Ranking minibinder variants against a Sphingomonas MPN domain-containing protein

The target is an MPN domain-containing protein from Sphingomonas, possibly just one domain of it: MEQAHVHLPLERLAALEIGPLGATIALFAPIATVCEEIAVFAYLGPEWRLLGMRHVPSGLADAVTISLREIVTDALAFDCLAVVMAHNHPSGDPTPSNADYAFTRRLAYALDLVGVRLFDHLVIACDGCESFRQRGLL

The starting design is a 70-residue minibinder: MELLKFKSNKELLEAYAEQVTEEELEELYKLRAIFRNKDASQEERDDAPFKIMLILLKIFKRVIKKRREQ

Structure prediction before any mutation:
Amino acid sequence: MEQAHVHLPLERLAALEIGPLGATIALFAPIATVCEEIAVFAYLGPEWRLLGMRHVPSGLADAVTISLREIVTDALAFDCLAVVMAHNHPSGDPTPSNADYAFTRRLAYALDLVGVRLFDHLVIACDGCESFRQRGLL
Amino acid sequence: MELLKFKSNKELLEAYAEQVTEEELEELYKLRAIFRNKDASQEERDDAPFKIMLILLKIFKRVIKKRREQ
């Protein structure tokens, strides 16, 4: 059965009521175009409400340098339930490095001790995106 | 650093709508239904927002690519 009516994607997206998640992603995805490695942390409350966001404007090309203490301090200050982290690879290759793996496990453990879940770590590049959770690493 | 800016949630939704595929939209509807279903397992309900986020990220990367080509 072919419907003649044209369904507009905008109306269908609006009905999903996923604006907060979309707005959060809109803050992450542009880092794919940044020439330096930077990381962004979104601190989320109930219903995925964005409570706060921090970025590290570091220009360190071979590593993102982030203090676990600062992230845990932020999570407690926002009284968040979950953290989503993203960082870029200017190389264009979104494959997580060994340093990315090590940092992610340490961060997840530290947040867990204070009752906060690291929902995901996204590695964003021009040619792709990798998710630690999708890869079974969270 | 100059990041993409959107003046409103409507403008942002329009950008997503320009790039979303039918398959992605159908999957988003399924995931939203799971997220809001109190009878779904806790694992499924916890997982749904994460999957939604991955789909939205894929769509928004196409938004960025299109705007750089313009």
């Amino acid at each position: 059965m072919e419907q003649a009516h044209v369904h507009l994607p905008l109306e269908r997206l609006a009905a999903l009521e996923i604006g907060p998640l979309g707005a959060t992603i809109a803050l992450f995805a542009p880092i794919a175009t940044v020439c330096e490695e930077i990381a962004v942390f979104a601190y989320l409350g109930p219903e995925w409400r964005l409570l706060g966001m921090r970025h590290v404007p570091s220009g360190l090309a071979d590593a993102v340098t982030i203090s676990l203490r600062e992230i845990v301090t932020d999570a407690l200050a926002f009284d968040c339930l979950a953290v989503v982290m993203a960082h870029n690879h200017p190389s264009g290759d979104p494959t997580p490095s060994n340093a990315d793996y090590a940092f992610t496990r340490r961060l997840a453990y530290a947040l867990d001790l204070v009752g906060v879940r690291l929902f995901d770590h996204l590695v964003i590049a021009c040619d792709g995106c990798e998710s630690f959770r999708q890869r079974g690493l969270l | 650093m100059e990041l993409l800016k959107f003046k409103s949630n409507k403008e942002l939704l329009e950008a997503y709508a320009e790039q979303v595929t039918e398959e992605e939209l159908e999957e988003l509807y399924k995931l939203r239904a799971i997220f809001r279903n109190k009878d779904a397992s806790q694992e499924e309900r916890d997982d749904a927002p994460f999957k939604i986020m991955l789909i939205l990220l894929k769509i928004f990367k196409r938004v960025i690519k299109k705007r750089r080509e313009q």

Every structure and every statement about binding here comes from a computed prediction of the interface, and none from a measurement.

What does L25F/L54E do, with a ring added to the binder's second helix and a charge to its third? The starting design has no reliable placement on the target, so neither leucine has contacts we can name. The pair is predicted to be neutral and is not kept. The mutant's placement is just as uncertain.

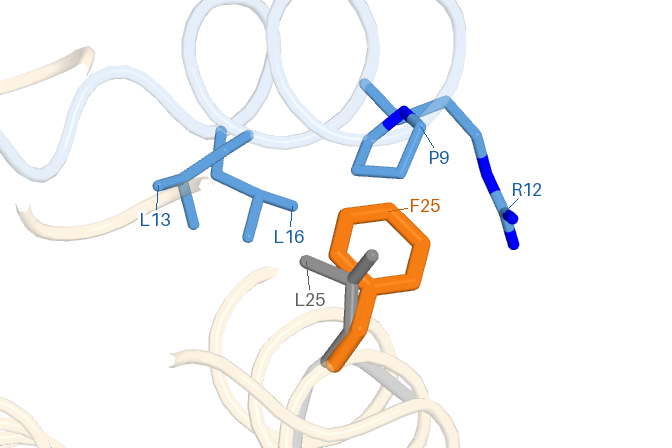
Binder mutation L25F is shown with target P9, R12, L13 and L16, with the old side chain in gray, the new one in orange and the target residues in blue. Each close-up shows one of several predicted models, with close polar atoms joined by dashes; the discussion ignores those that don't recur across predictions.

How about L12S/V20E, which makes two hydrophobic binder residues polar, one in the first helix and one in the following loop? Neither has known partners. Predicted affinity decreases, and the starting design remains the parent sequence. The mutant has no dependable pose either, so contacts cannot explain the drop.

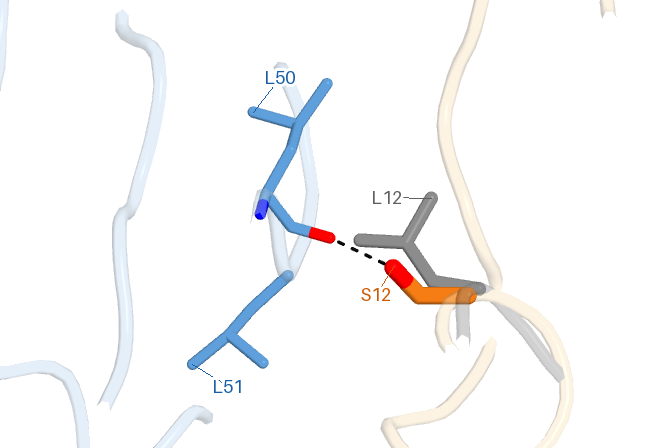
Binder mutation L12S is shown with target L50 and L51, the old binder superimposed on the new pose.

Does L25F/R32F, which puts two aromatic rings on the binder's second helix, change anything? Again, the old contacts are unknown. Predicted affinity stays about level, the docking remains unresolved, and both mutations are set aside.

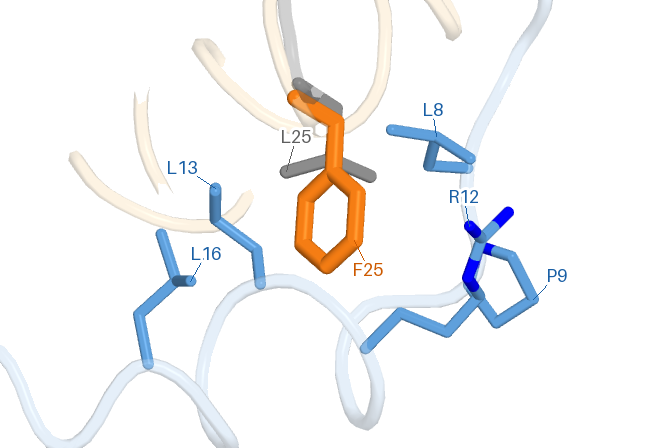
Binder mutation L25F appears with target L8, P9, R12, L13 and L16.

What if A17R/K61V adds a positive charge to the binder's first helix and removes one from its third, at sites with no established contacts? This mutant is predicted to bind more weakly and is dropped. Without a trustworthy pose, the cause stays open.

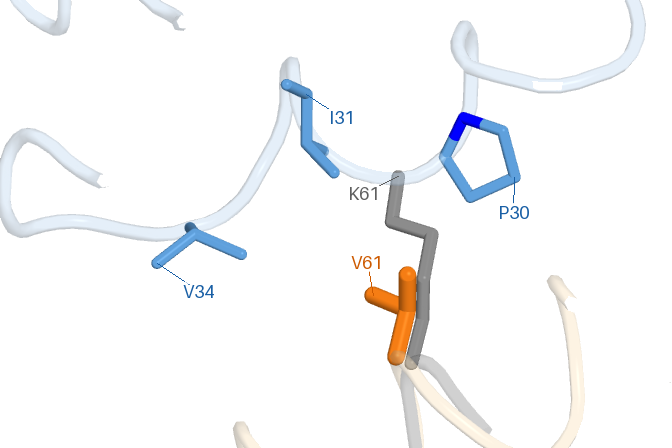
Binder mutation K61V is shown with target P30, I31 and V34, the old binder superimposed on the new pose.

What would you expect of L25P/F60L, in the binder's second and third helices, where the old partners are equally uncertain? The combination is predicted to be neutral, and the parent sequence stands. Proline often disrupts a helix, but with neither design convincingly docked, there may be little to lose.

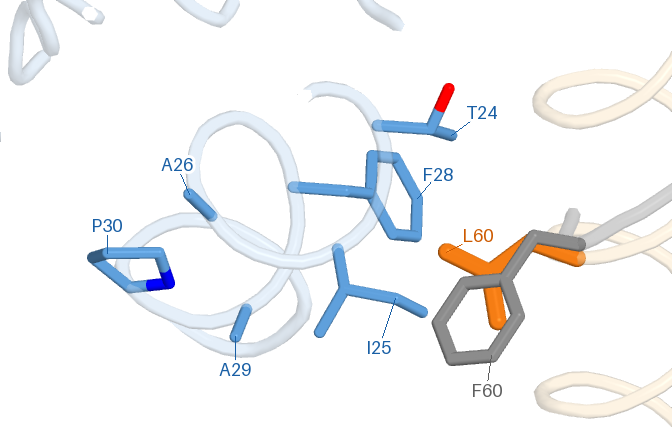
Binder mutation F60L appears with target T24, I25, F28 and A29.

And L57F/R68S, at two third-helix positions with no assignable contacts? Predicted affinity is essentially unchanged, so neither is retained. Binder F57 does rest against target F28, I124 and C129, while S68 finds no lasting partner. Plausible hydrophobic contacts evidently do not guarantee a predicted gain.

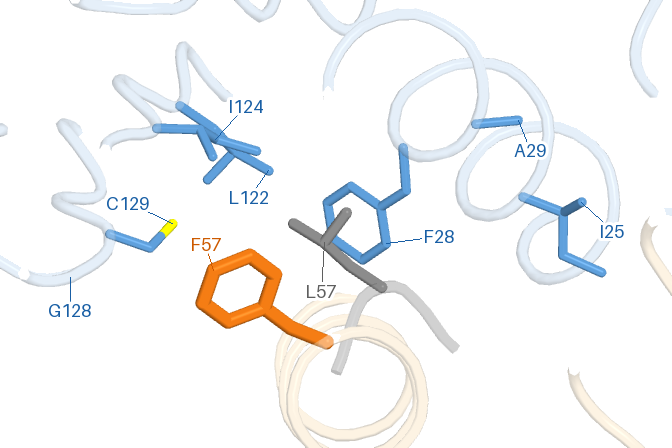
Binder mutation L57F is shown with target residues including F28, L122, I124 and C129.

Staying on the third helix, how does L56M/K61Y fare? Neither old residue has a defined place on the target. The mutant is predicted to bind more tightly and becomes the parent sequence. Binder M56 lies against target L21, T24 and I25. Binder Y61 meets target C126, D127 and G128, hydrogen bonding to the backbone of the first two. A flexible side chain may fit the target helix more easily than branched leucine, or the loop contacts may help settle the pose, but the two effects cannot be separated.

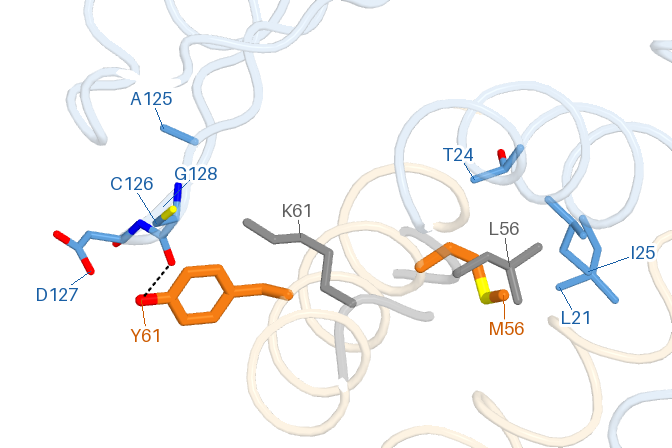
Binder mutations L56M/K61Y appear with target L21, T24, I25 and A125 through G128.

What happens with L12F alone? In the parent sequence, this first-helix leucine nestles against target I25, F28 and A29. The mutation is predicted to be strongly deleterious and is rejected. The binder no longer docks reliably, which suggests that being hydrophobic is not enough here, and that a broad, rigid ring fits the patch less well than leucine.

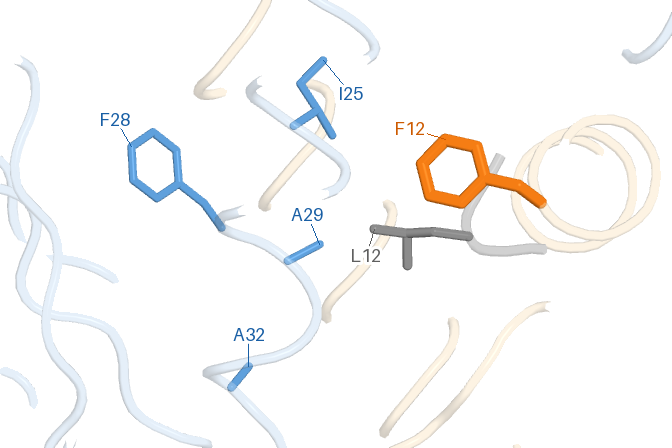
Binder mutation L12F is shown with target I25, F28, A29 and A32.

What about a smaller side chain there, in L12A/A17E? Binder L12 covers the same patch, while A17, on the same helix, sits against target P9 and L10. Predicted affinity decreases sharply, leaving the parent sequence in place. The pose again becomes uncertain. Alanine may leave the patch underfilled, and glutamate may bring a charge onto a nonpolar surface; either or both could be responsible.

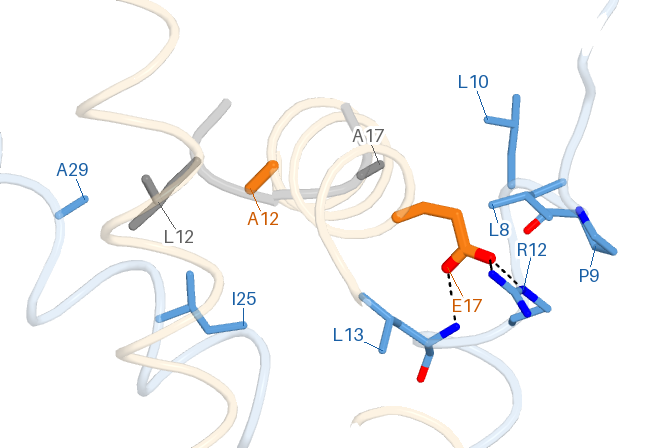
Binder mutations L12A/A17E appear with target residues including P9, L10, I25 and A29.

Which way does R32H/F50I go? Binder R32, on the second helix, hydrogen bonds to the backbone of target A15 and L16 and leans on L16 and I18. Binder F50, on the third, touches target F119, R133 and Q134. The pair is computed to be favorable and is carried forward. H32 contacts target L16, P20 and L21 and hydrogen bonds to the L21 backbone, while I50 keeps target F119 and R133. Binder P49 now reaches target F119, and binder M53 reaches target T24, although binder N9, L12 and L28 lose target I25, F28 and L16, respectively. The more compact side chains may let the helices reseat, though neither mutation can be credited alone.

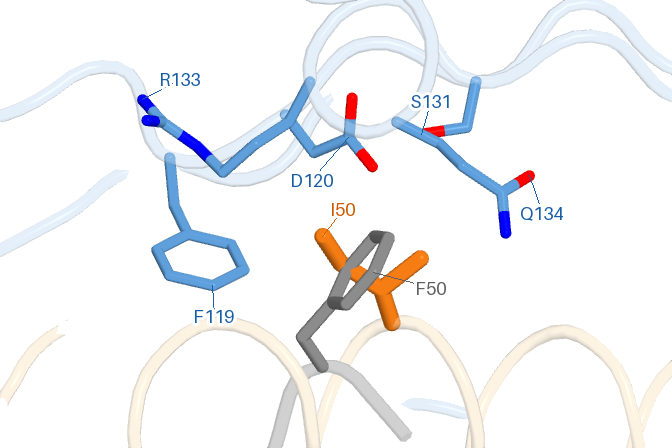
Binder mutation F50I is shown with target F119, D120, S131, R133 and Q134.

What comes of L25I/Y61K, which includes a return to the original lysine? Binder L25 touches target P9, R12 and L13. Binder Y61 by now lies along target I124, A125 and C126 and hydrogen bonds to the backbone of A125 and G128. Predicted affinity increases, making this the new parent sequence. I25 retains target P9 and R12, and K61 keeps both hydrogen bonds without the ring's packing. Binder N9 regains target I25, and binder M53 adds target V84. The tyrosine ring seems dispensable in this setting, perhaps because a hydrogen bond donor suffices, but the gain could belong to either mutation.

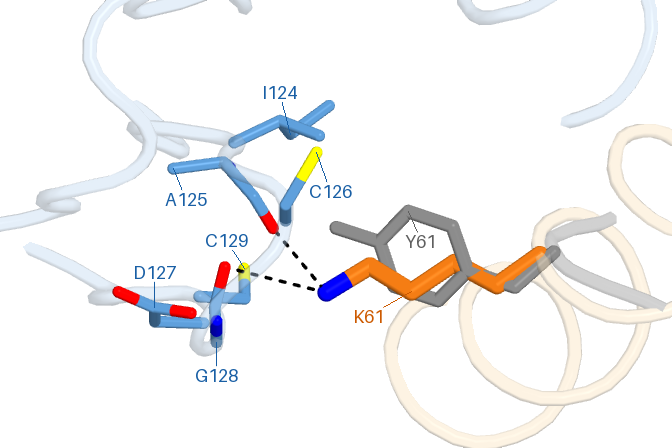
Binder mutation Y61K appears with target I124 through C129.

How does Y29M/I64W compare, with one aromatic side chain removed from the second helix and another added to the third? Binder Y29 presses against target R12 and L16 and hydrogen bonds to the R12 backbone, while binder I64 rests on target A32. The mutant is predicted to bind far more weakly and is discarded. Both new residues only graze those partners, and binder N9 loses target I25. Methionine cannot replace the tyrosine hydroxyl, and tryptophan may be too bulky to settle where isoleucine did, so each could contribute.

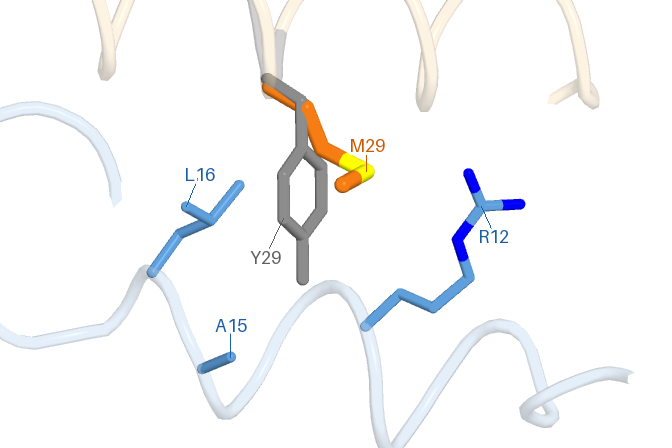
Binder mutation Y29M is shown with target R12, A15 and L16.

Does K38H matter? This lysine sits in a binder loop and only brushes target E47. The mutation is predicted to be neutral and is not adopted. Histidine makes the same glancing contact, suggesting that this position contributes little to the interface.

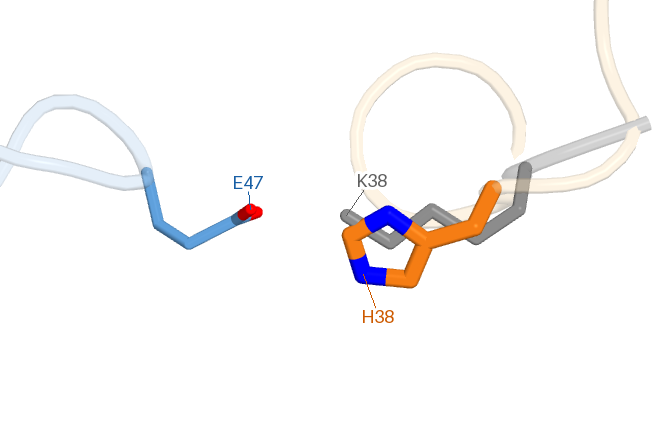
Binder mutation K38H appears with target E47.

What about L4H/V20Y, at two other loop positions? Binder L4 has faint contact with target A32 and T33, as does binder V20 with target P9 and L13. The pair is computed to be highly unfavorable, so the parent sequence stays. H4 holds no steady contact, Y20 lies against target L13, and the binder shifts. Its I25, L28 and H32 gain target L8, L16 and I18, respectively, but its N9 and L12 lose target I25, and L12 also loses target A29. The large tyrosine may lever the first helix away from its patch, although an effect of H4 cannot be excluded.

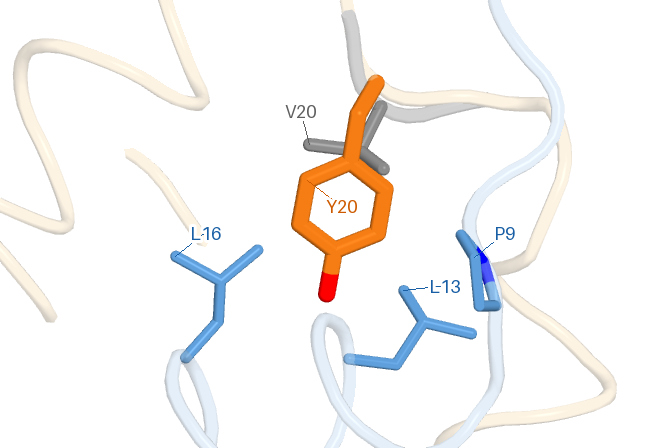
Binder mutation V20Y is shown with target P9, L13 and L16.

How does the third helix respond to D46E/F60M? Binder D46 forms a salt bridge with target R117 and touches F119, while binder F60 covers target F28 and A32. Predicted affinity hardly moves, and the mutations are not kept. E46 and M60 preserve all those contacts, though binder N9 loses target I25. Keeping an acid at one site and a sizeable hydrophobic residue at the other appears sufficient.

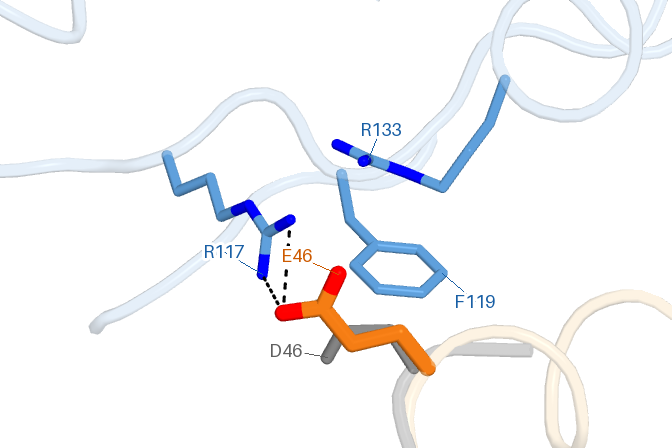
Binder mutation D46E appears with target R117, F119 and R133.

What does M56A do, trimming a third-helix side chain that touches target L21, T24 and I25? It is predicted to be beneficial and is kept. A56 touches only target T24, but binder L28 and I52 now reach target L21, and binder V20 settles on target L13. Binder N9 loses target I25, and binder M53 loses target V84. Because this mutation comes alone, the gain is its own, probably because a small side chain lets its neighbors approach the target helix.

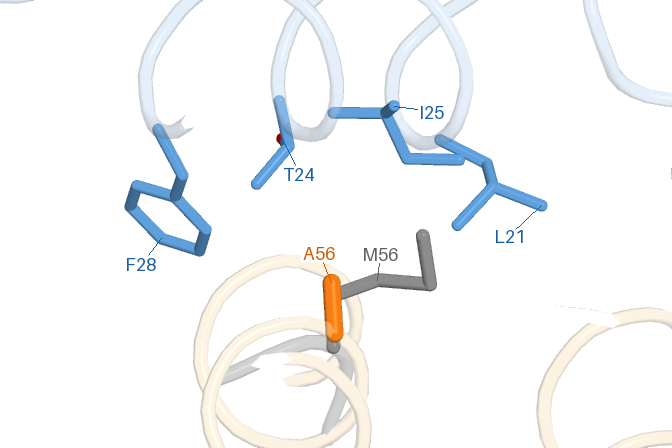
Binder mutation M56A is shown with target L21, T24, I25 and F28.

That mutant is the best of the series. It differs from the starting design by L25I/R32H/F50I/L56A, has a confidently modelled interface and is predicted to bind far more tightly.

Its sequence is: MELLKFKSNKELLEAYAEQVTEEEIEELYKLHAIFRNKDASQEERDDAPIKIMLIALKIFKRVIKKRREQ

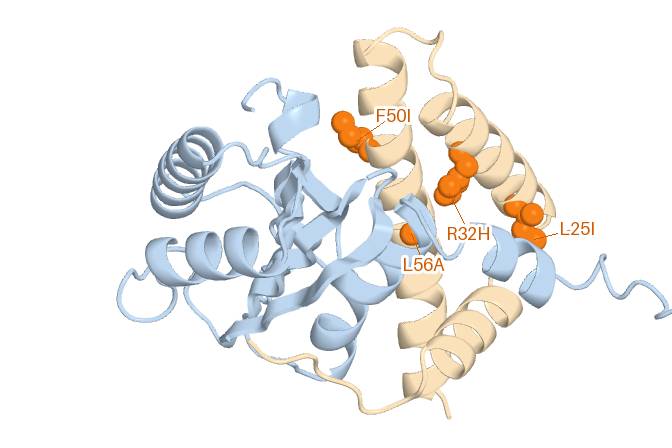
The whole final complex is shown with the target in pale blue, the binder in pale orange and the side chains that differ from the start as orange spheres.

So what does this target want from a binder? The predictions favor a broad hydrophobic face across all three helices. On the first, binder L12 meets target I25, and the small A17 meets target P9 and L10. On the second, binder I25 lies on target P9 and R12, and binder F35 on target P20 and W48. On the third, binder P49, I50 and M53 gather around target F119, while binder L57 and F60 cover target F28. Alanine is preferred to methionine at binder position 56, opposite target T24.

The favored design also has polar anchors. Binder Y29, H32 and K61 hydrogen bond to the backbone of target R12, L21 and A125, respectively, and the binder acids E22 and D46 pair with target R12 and R117. The support for binder I25, H32 and I50 comes only from paired mutations, and several other contact positions were never varied.

The predictions argue most directly against phenylalanine at binder position 12, and every mutant that replaces this leucine loses predicted affinity. With less certainty, since these changes came in pairs, they also discourage a long charged residue at binder position 17, glutamate or tyrosine at 20, removal of the tyrosine at 29, and tryptophan at 64.